# Single changes to a minibinder against a HAD hydrolase-like protein

The target is a HAD hydrolase-like protein from a Chloroflexota bacterium, possibly one domain of it: MLCGMQLSAVFFTLDSIVVDDSAKPGASALLDALDARGVVSAVLTNNPSEPTRTLLETLELIPHALVGTDSERKPMPAPDLLFRACEVLDVPPWEVLLVDCSDAGRQTAASAGCLFAGMNTSGAFTIGGLEDVVGIVDGAGPSR

The starting design is a 63-residue minibinder: MSRRERHRRLIREIRALYRRIRNGKSDDVERLRRLLEELEGIEGAEVRFFYTIFLERILRRRQ

Co-folded model of the target and the binder:
Amino acid sequence: MLCGMQLSAVFFTLDSIVVDDSAKPGASALLDALDARGVVSAVLTNNPSEPTRTLLETLELIPHALVGTDSERKPMPAPDLLFRACEVLDVPPWEVLLVDCSDAGRQTAASAGCLFAGMNTSGAFTIGGLEDVVGIVDGAGPSR
Amino acid sequence: MSRRERHRRLIREIRALYRRIRNGKSDDVERLRRLLEELEGIEGAEVRFFYTIFLERILRRRQ
């Protein structure tokens, strides 16, 4: 099922990379690894974007985009935040892997038509930590 | 051209140039700066801050 699949982006819910205002193990290294591979990244949050931006800046977690509920966007599990990130990064939803630790993320991915990597929860991929994401990206293979 | 279409073309151009500069296939940093300034002139706040950080990283590496 992964053969011939292309991933252009990995999106993270805030809780998948931050716990108690600290970066989860491997979060910064993962964002750097995605950038090195030409894979764009976004953080999605059900909060307003500005406080989340300040937090990410403080933690030196630098995605390509951050999308919050500003401008009255519907929160996850609605797909609206994910669709906005796709729009601003110019990637189609079917080339996106969404990483989250909850059923809300899984429902978001299903509604948007993107792949889901569940941290200790059900998904197309079940992962134990952020270190597993690079293998999923590399397994999909860049087309060049 | 609609604002959405202009934004999409701009993001595509920024991504392509950034990747070429990052991979050592271009050194046209001034063009990337101009594109980022144009991005600030349209709705796209979600990416504007982070691409500015990427530009700063590129400029630092040229030191």
């Amino acid at each position: 099922m992964l053969c011939g699949m292309q991933l252009s982006a990995v999106f993270f819910t805030l809780d998948s990379i931050v716990v108690d205002d600290s970066a989860k193990p491997g979060a910064s290294a993962l964002l750097d690894a995605l950038d090195a591979r030409g894979v764009v990244s976004a953080v999605l949050t059900n909060n307003p974007s500005e406080p989340t931006r300040t937090l990410l800046e403080t933690l030196e977690l630098i995605p390509h985009a951050l999308v919050g509920t500003d401008s009255e966007r519907k929160p996850m599990p609605a797909p609206d935040l994910l669709f906005r990130a796709c729009e601003v990064l110019d990637v189609p939803p079917w080339e996106v892997l969404l990483v989250d630790c909850s059923d809300a993320g899984r429902q978001t991915a299903a509604s948007a038509g993107c792949l889901f990597a569940g941290m200790n929860t059900s998904g197309a991929f079940t992962i134990g930590g952020l270190e597993d994401v690079v293998g999923i990206v590399d397994g999909a293979g860049p087309s060049r | 051209m609609s604002r959405r279409e202009r934004h999409r073309r701009l993001i595509r151009e920024i991504r392509a140039l950034y990747r070429r500069i990052r991979n050592g296939k271009s050194d046209d940093v001034e063009r990337l700066r101009r594109l980022l300034e144009e991005l600030e002139g349209i709705e796209g706040a979600e990416v504007r801050f982070f691409y500015t950080i990427f530009l700063e990283r590129i400029l630092r590496r040229r030191q």

Binder helix 1 runs from target E87, V88, L89 and D90, past G38 and V40, to D35 and A36 on a target helix. Binder helix 3 covers the target's loop and strand from I62 to L66, a largely nonpolar patch bordered by R53, E57, R73 and R84.

All structures and binding outcomes here are computed predictions, not measurements. Each trial makes one change to the template, the best design up to that point.

## Trial 1: F49M

Replacing F49 in binder helix 3 with methionine is expected to help binding. Phenylalanine lies against target R53 and E57. Methionine keeps both and also reaches I62 and P63, perhaps because a flexible chain follows this surface better than a rigid ring. Binder R12 now touches target D90 and binder R19 pairs with target D35, while binder F54 leaves target I62 and H64. This design becomes the template.

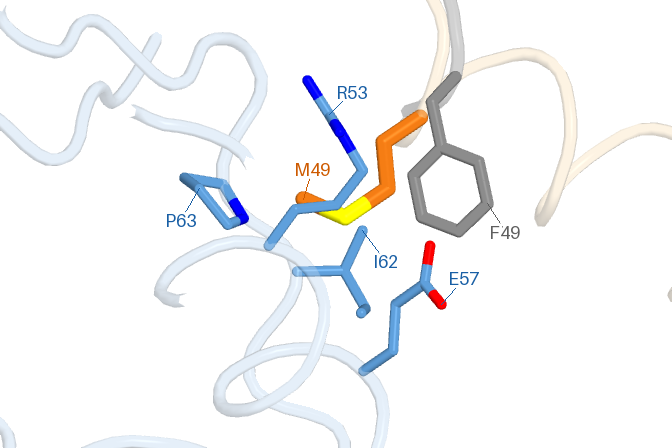
F49M beside target R53, E57, I62 and P63, with the old side chain gray, the new one orange and target residues blue. Dashes in these pictures mark polar contacts in a single prediction; only those that persist from model to model count as bonds in the text.

## Trial 2: R19K

With lysine for R19 in binder helix 1, computed binding goes down sharply. Arginine forms a salt bridge with target D35 and hydrogen-bonds to its backbone, whereas lysine makes no lasting contact. The charge is unchanged, so arginine's reach and multiple hydrogen-bond donors are probably what matter. Binder E46 also loses its packing against target L66 and V67. The template keeps R19.

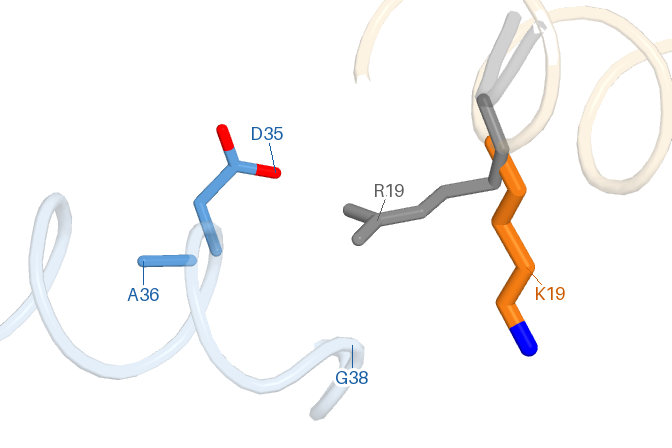
R19K with target D35, A36 and G38.

## Trial 3: H7L

The H7L variant, changed near the start of helix 1, scores far below the template. Histidine rests on target V88, but with leucine the binder cannot be placed reliably. Leucine would seem a natural partner for valine, which suggests that histidine's flat shape or polarity matters here. H7 stays.

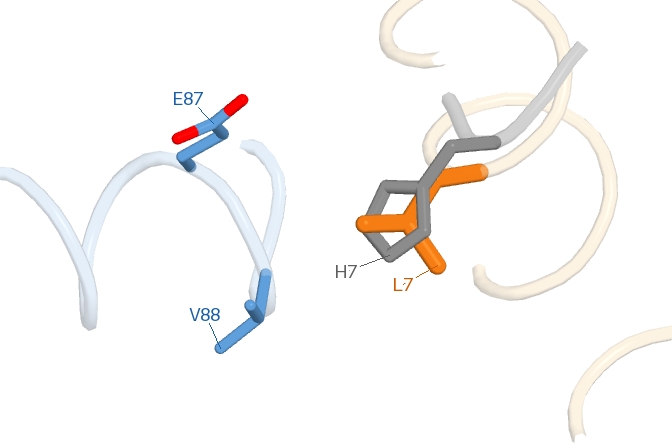
H7L, laid onto the template's pose, with target E87 and V88.

## Trial 4: R22P

Proline in place of binder R22 is expected to hurt binding badly. Arginine lies against target D35 and A36 and forms a salt bridge with D35; the variant has no dependable docked position. Proline removes the charge and lacks the backbone NH that a helix uses, so either lost pairing or distortion of helix 1 could be responsible. The change is dropped.

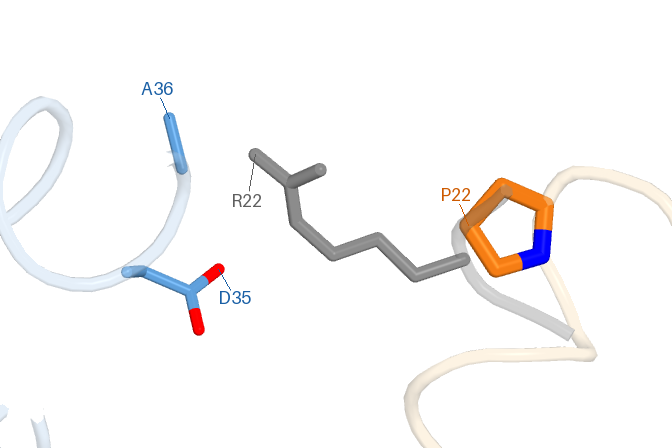
R22P, laid onto the template's pose, with target D35 and A36.

## Trial 5: Y18F

Changing Y18 in binder helix 1 to phenylalanine sends computed binding far down. Tyrosine both touches target D35 and hydrogen-bonds to it, and without it the modelled complex is uncertain. Only the hydroxyl has been removed, which points to that hydrogen bond as an anchor. The template is unchanged.

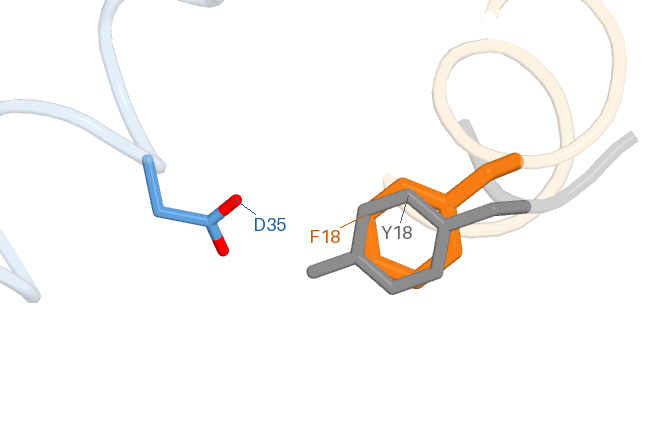
Y18F with target D35.

## Trial 6: Y18N

Asparagine at the same position also scores far below the template. Again no reliable arrangement replaces the one in which tyrosine holds target D35. Asparagine can donate a hydrogen bond, but it is probably too short to deliver one from here. Y18 is retained.

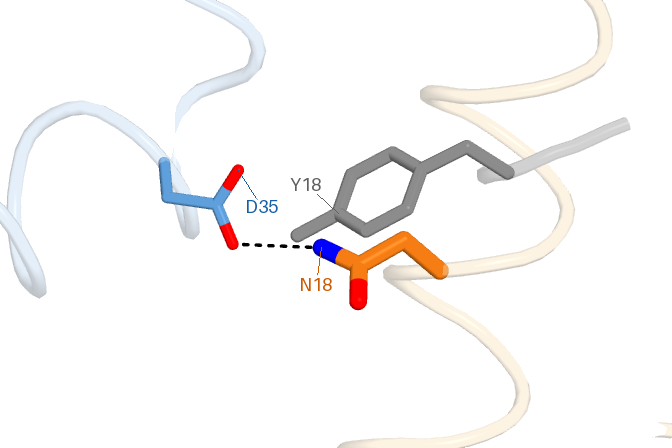
Y18N with target D35.

## Trial 7: E43R

Reversing the charge at the start of helix 3 with E43R leaves computed binding about level. Glutamate forms a salt bridge with target R84, while the variant hydrogen-bonds to R84 through its own backbone. The salt bridge is apparently dispensable, or the new bond offsets its loss. The template keeps E43.

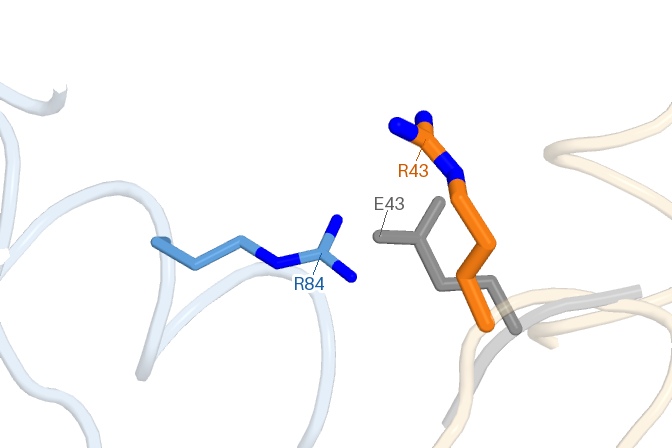
E43R with target R84.

## Trial 8: I11M

The I11M variant in helix 1 scores on a par with the template. Isoleucine sits against target L89, whereas methionine only grazes V88. Elsewhere, binder R8 gains a salt bridge with target D90 and binder M49 reaches target L56, which may make up for the looser fit. The change is not carried forward.

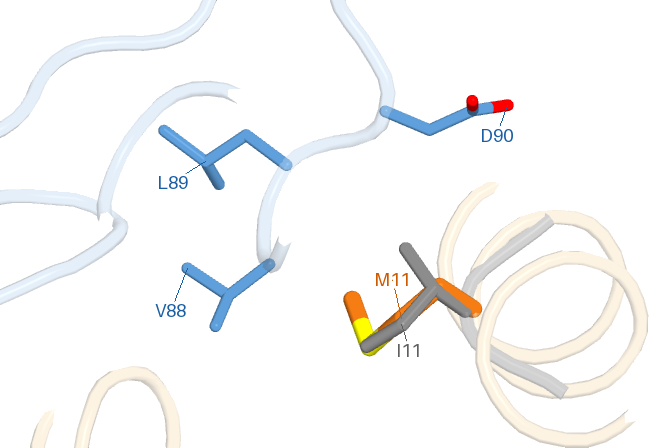
I11M with target V88, L89 and D90.

## Trial 9: Y18R

Arginine in place of binder Y18 is expected to hurt binding severely. Although it could in principle pair with target D35, as tyrosine does through its hydroxyl, the variant has no trustworthy placement. Together with Y18F and Y18N, this suggests that D35 needs a donor held at the right distance by a rigid ring. Tyrosine stays.

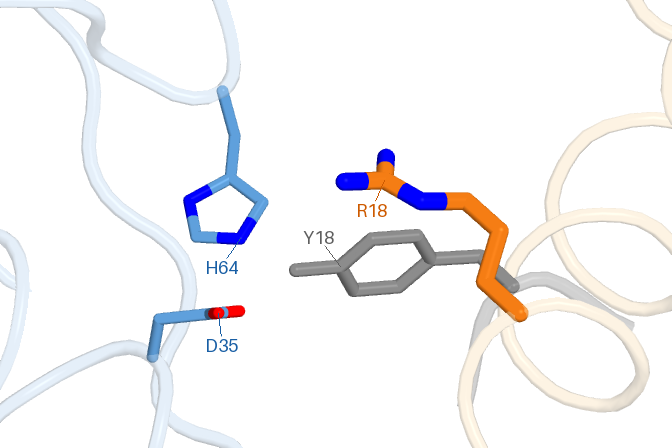
Y18R, laid onto the template's pose, with target D35 and H64.

## Trial 10: E46R

Computed binding goes down steeply when E46 in binder helix 3 becomes arginine. Glutamate forms salt bridges with target R73 and R84, touches L66, V67 and V88, and makes a backbone-to-backbone hydrogen bond with L66. With arginine, the binder's position is unresolved. Repulsion from the two target arginines is a plausible cause. The change is discarded.

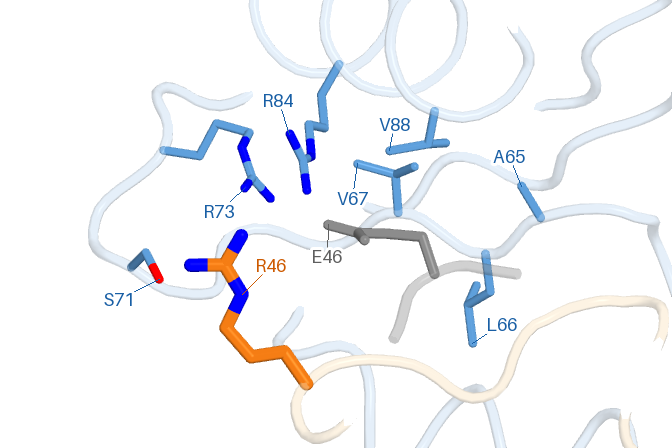
E46R, laid onto the template's pose, with target A65, L66, V67, S71, R73, R84 and V88.

## Trial 11: F50V

Valine for F50 in binder helix 3 scores below the template. Both side chains touch target I62, P63 and H64, and the variant adds a backbone-to-backbone hydrogen bond with P63. The smaller valine presumably covers this patch less fully. Despite some new contacts elsewhere, binder R19 loses its salt bridge with target D35, and binder E46 its packing against target L66 and V67. F50 is kept.

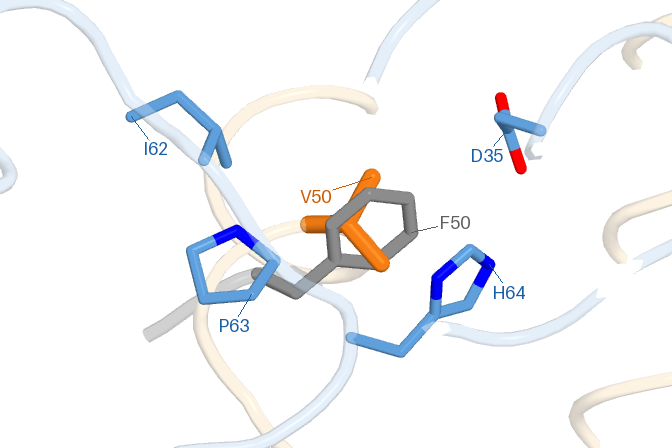
F50V with target D35, I62, P63 and H64.

## Trial 12: F54K

With lysine for F54 in binder helix 3, computed binding goes up. Phenylalanine has no consistent target contact in the template. Lysine forms a salt bridge with target D35, hydrogen-bonds to the backbone of I62 and lies along I62 and H64. A carbon chain with a charged tip seems well suited to a nonpolar patch that ends at an acid.

The binder also shifts. Its E46 trades a backbone bond with target L66 for one with G68, its A45 backbone bonds to target S49, and its R15 bonds to the backbone of target D90. The template now carries F49M and F54K.

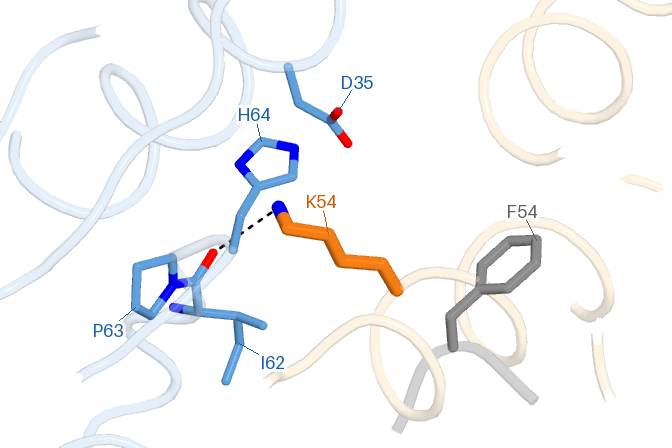
F54K with target D35, I62, P63 and H64.

## Trial 13: I53V

Shortening I53 in binder helix 3 to valine is expected to hurt binding. Isoleucine spans target E57 and I62, but valine reaches only I62. Binder E46 returns from target G68 to L66, and binder A45 loses its bond to target S49. The extra carbon may help seat the helix, and the template keeps it.

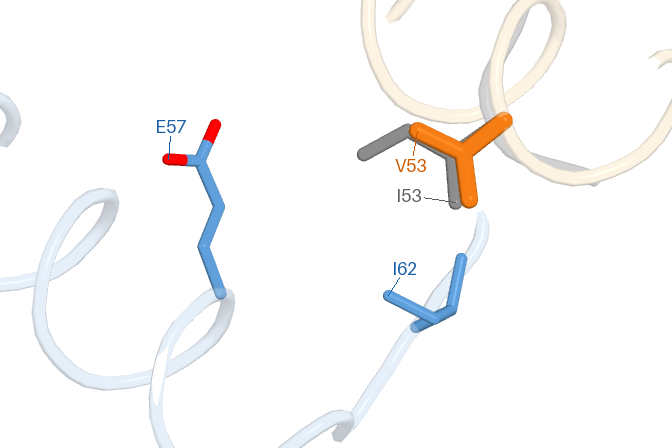
I53V with target E57 and I62.

## Trial 14: G44H

Histidine for G44 in binder helix 3 makes little difference to computed binding. Glycine only brushes target R84, and histidine finds no stable partner. Binder R22 and E43 gain salt bridges with target D32 and R73, respectively, but E43 also nears the like-charged target D70, and binder A45 and E46 lose their backbone bonds to the target. These effects may cancel. The template is unchanged.

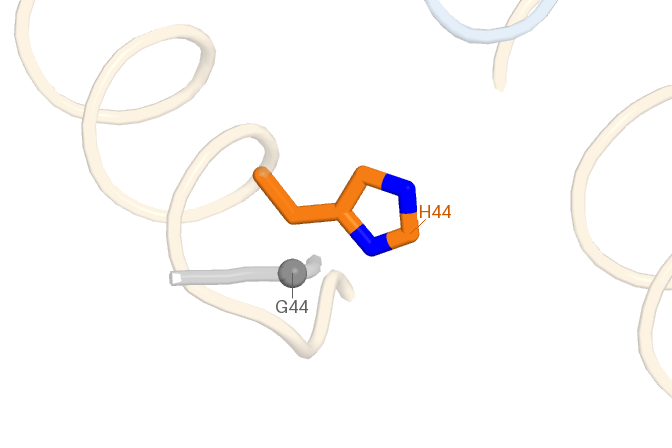
G44H, with the template binder laid onto the new pose and no target residue close enough to be drawn.

## Trial 15: H7V

The H7V variant scores far below the template. Histidine's contact with target V88 disappears, and valine makes none that persists. Binder R15 loses its bond to the backbone of target D90, and binder E46 moves from target G68 to L66. As with leucine, an aliphatic side chain seems unable to stand in for the polar ring. H7 remains.

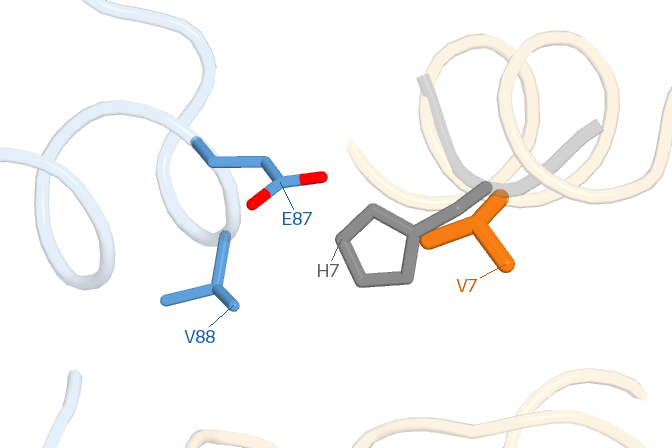
H7V with target E87 and V88.

## Trial 16: R15F

Computed binding goes down a long way with phenylalanine for R15 in binder helix 1. Arginine touches target V40 and hydrogen-bonds to the backbone of L89 and D90. Phenylalanine keeps V40 and adds H64, but has no donor for those carbonyls, the likely reason for the drop. Binder R57 also loses a salt bridge with target E60. The change is not adopted.

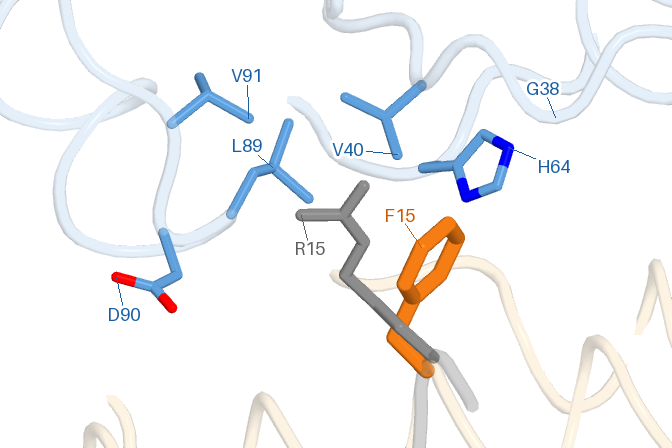
R15F with target G38, V40, H64, L89, D90 and V91.

## Trial 17: E46W

Tryptophan in place of binder E46 is expected to help binding. Glutamate pairs with target R73 and R84, touches D70 and bonds through its backbone to G68. The binder shifts, and tryptophan settles among target R53, L56, E57, I62, P63, A65 and L66, hydrogen-bonding to the backbone of P63. Burying a large ring in this mostly nonpolar hollow probably outweighs the lost salt bridges. The position therefore needs no negative charge, even though arginine fares poorly there.

In helix 1, binder H7 gains hydrogen bonds to the backbone of target E87 and V88, and binder I11 trades target V88 for D90. This design becomes the template.

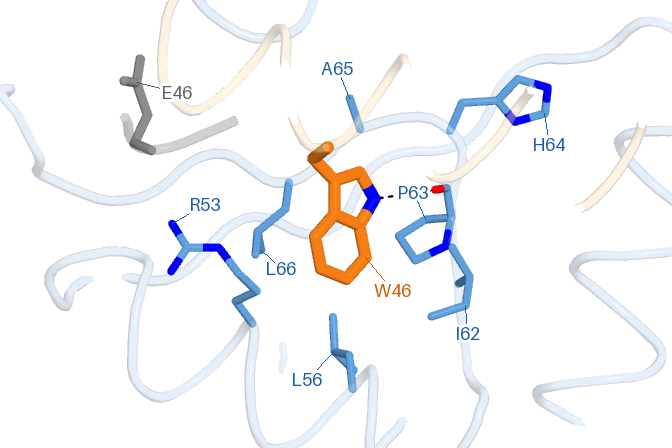
E46W, with the earlier binder laid onto the new pose, beside target R53, L56, I62, P63, H64, A65 and L66.

## The final design

The best design combines E46W, F49M and F54K. It scores far above the starting design, and its interface is predicted with confidence.

Its sequence is: MSRRERHRRLIREIRALYRRIRNGKSDDVERLRRLLEELEGIEGAWVRMFYTIKLERILRRRQ

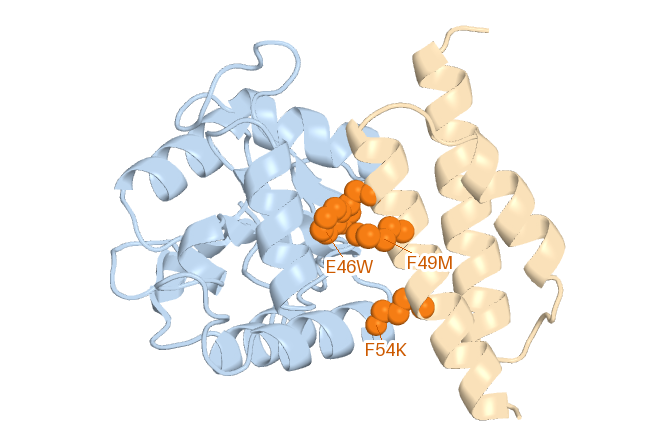
The final complex, with the target pale blue, the binder pale orange and the side chains that differ from the start as orange spheres.

## What this target wants from a binder

On binder helix 1, the predictions favor precisely placed hydrogen-bond donors. Y18, supported by R19 and R22, holds the region around target D35. At the other end, H7 and R15 bond to the target backbone between E87 and D90. Binder R8 and R12 also pair with target D90, though neither is tested directly.

On binder helix 3, they favor filling the nonpolar surface around target I62 and P63: tryptophan at 46, flexible methionine at 49, and phenylalanine at 50 and isoleucine at 53 in preference to valine. Position 54 suits lysine, which in the final design pairs with target D32 and D35. Binder positions 11, 43 and 44 each tolerate the one alternative tried.

The predictions argue against aliphatic residues at binder position 7, phenylalanine at 15, proline at 22 and arginine at 46. Even conservative changes near target D35, such as Y18F and R19K, are expected to cost much of the binding.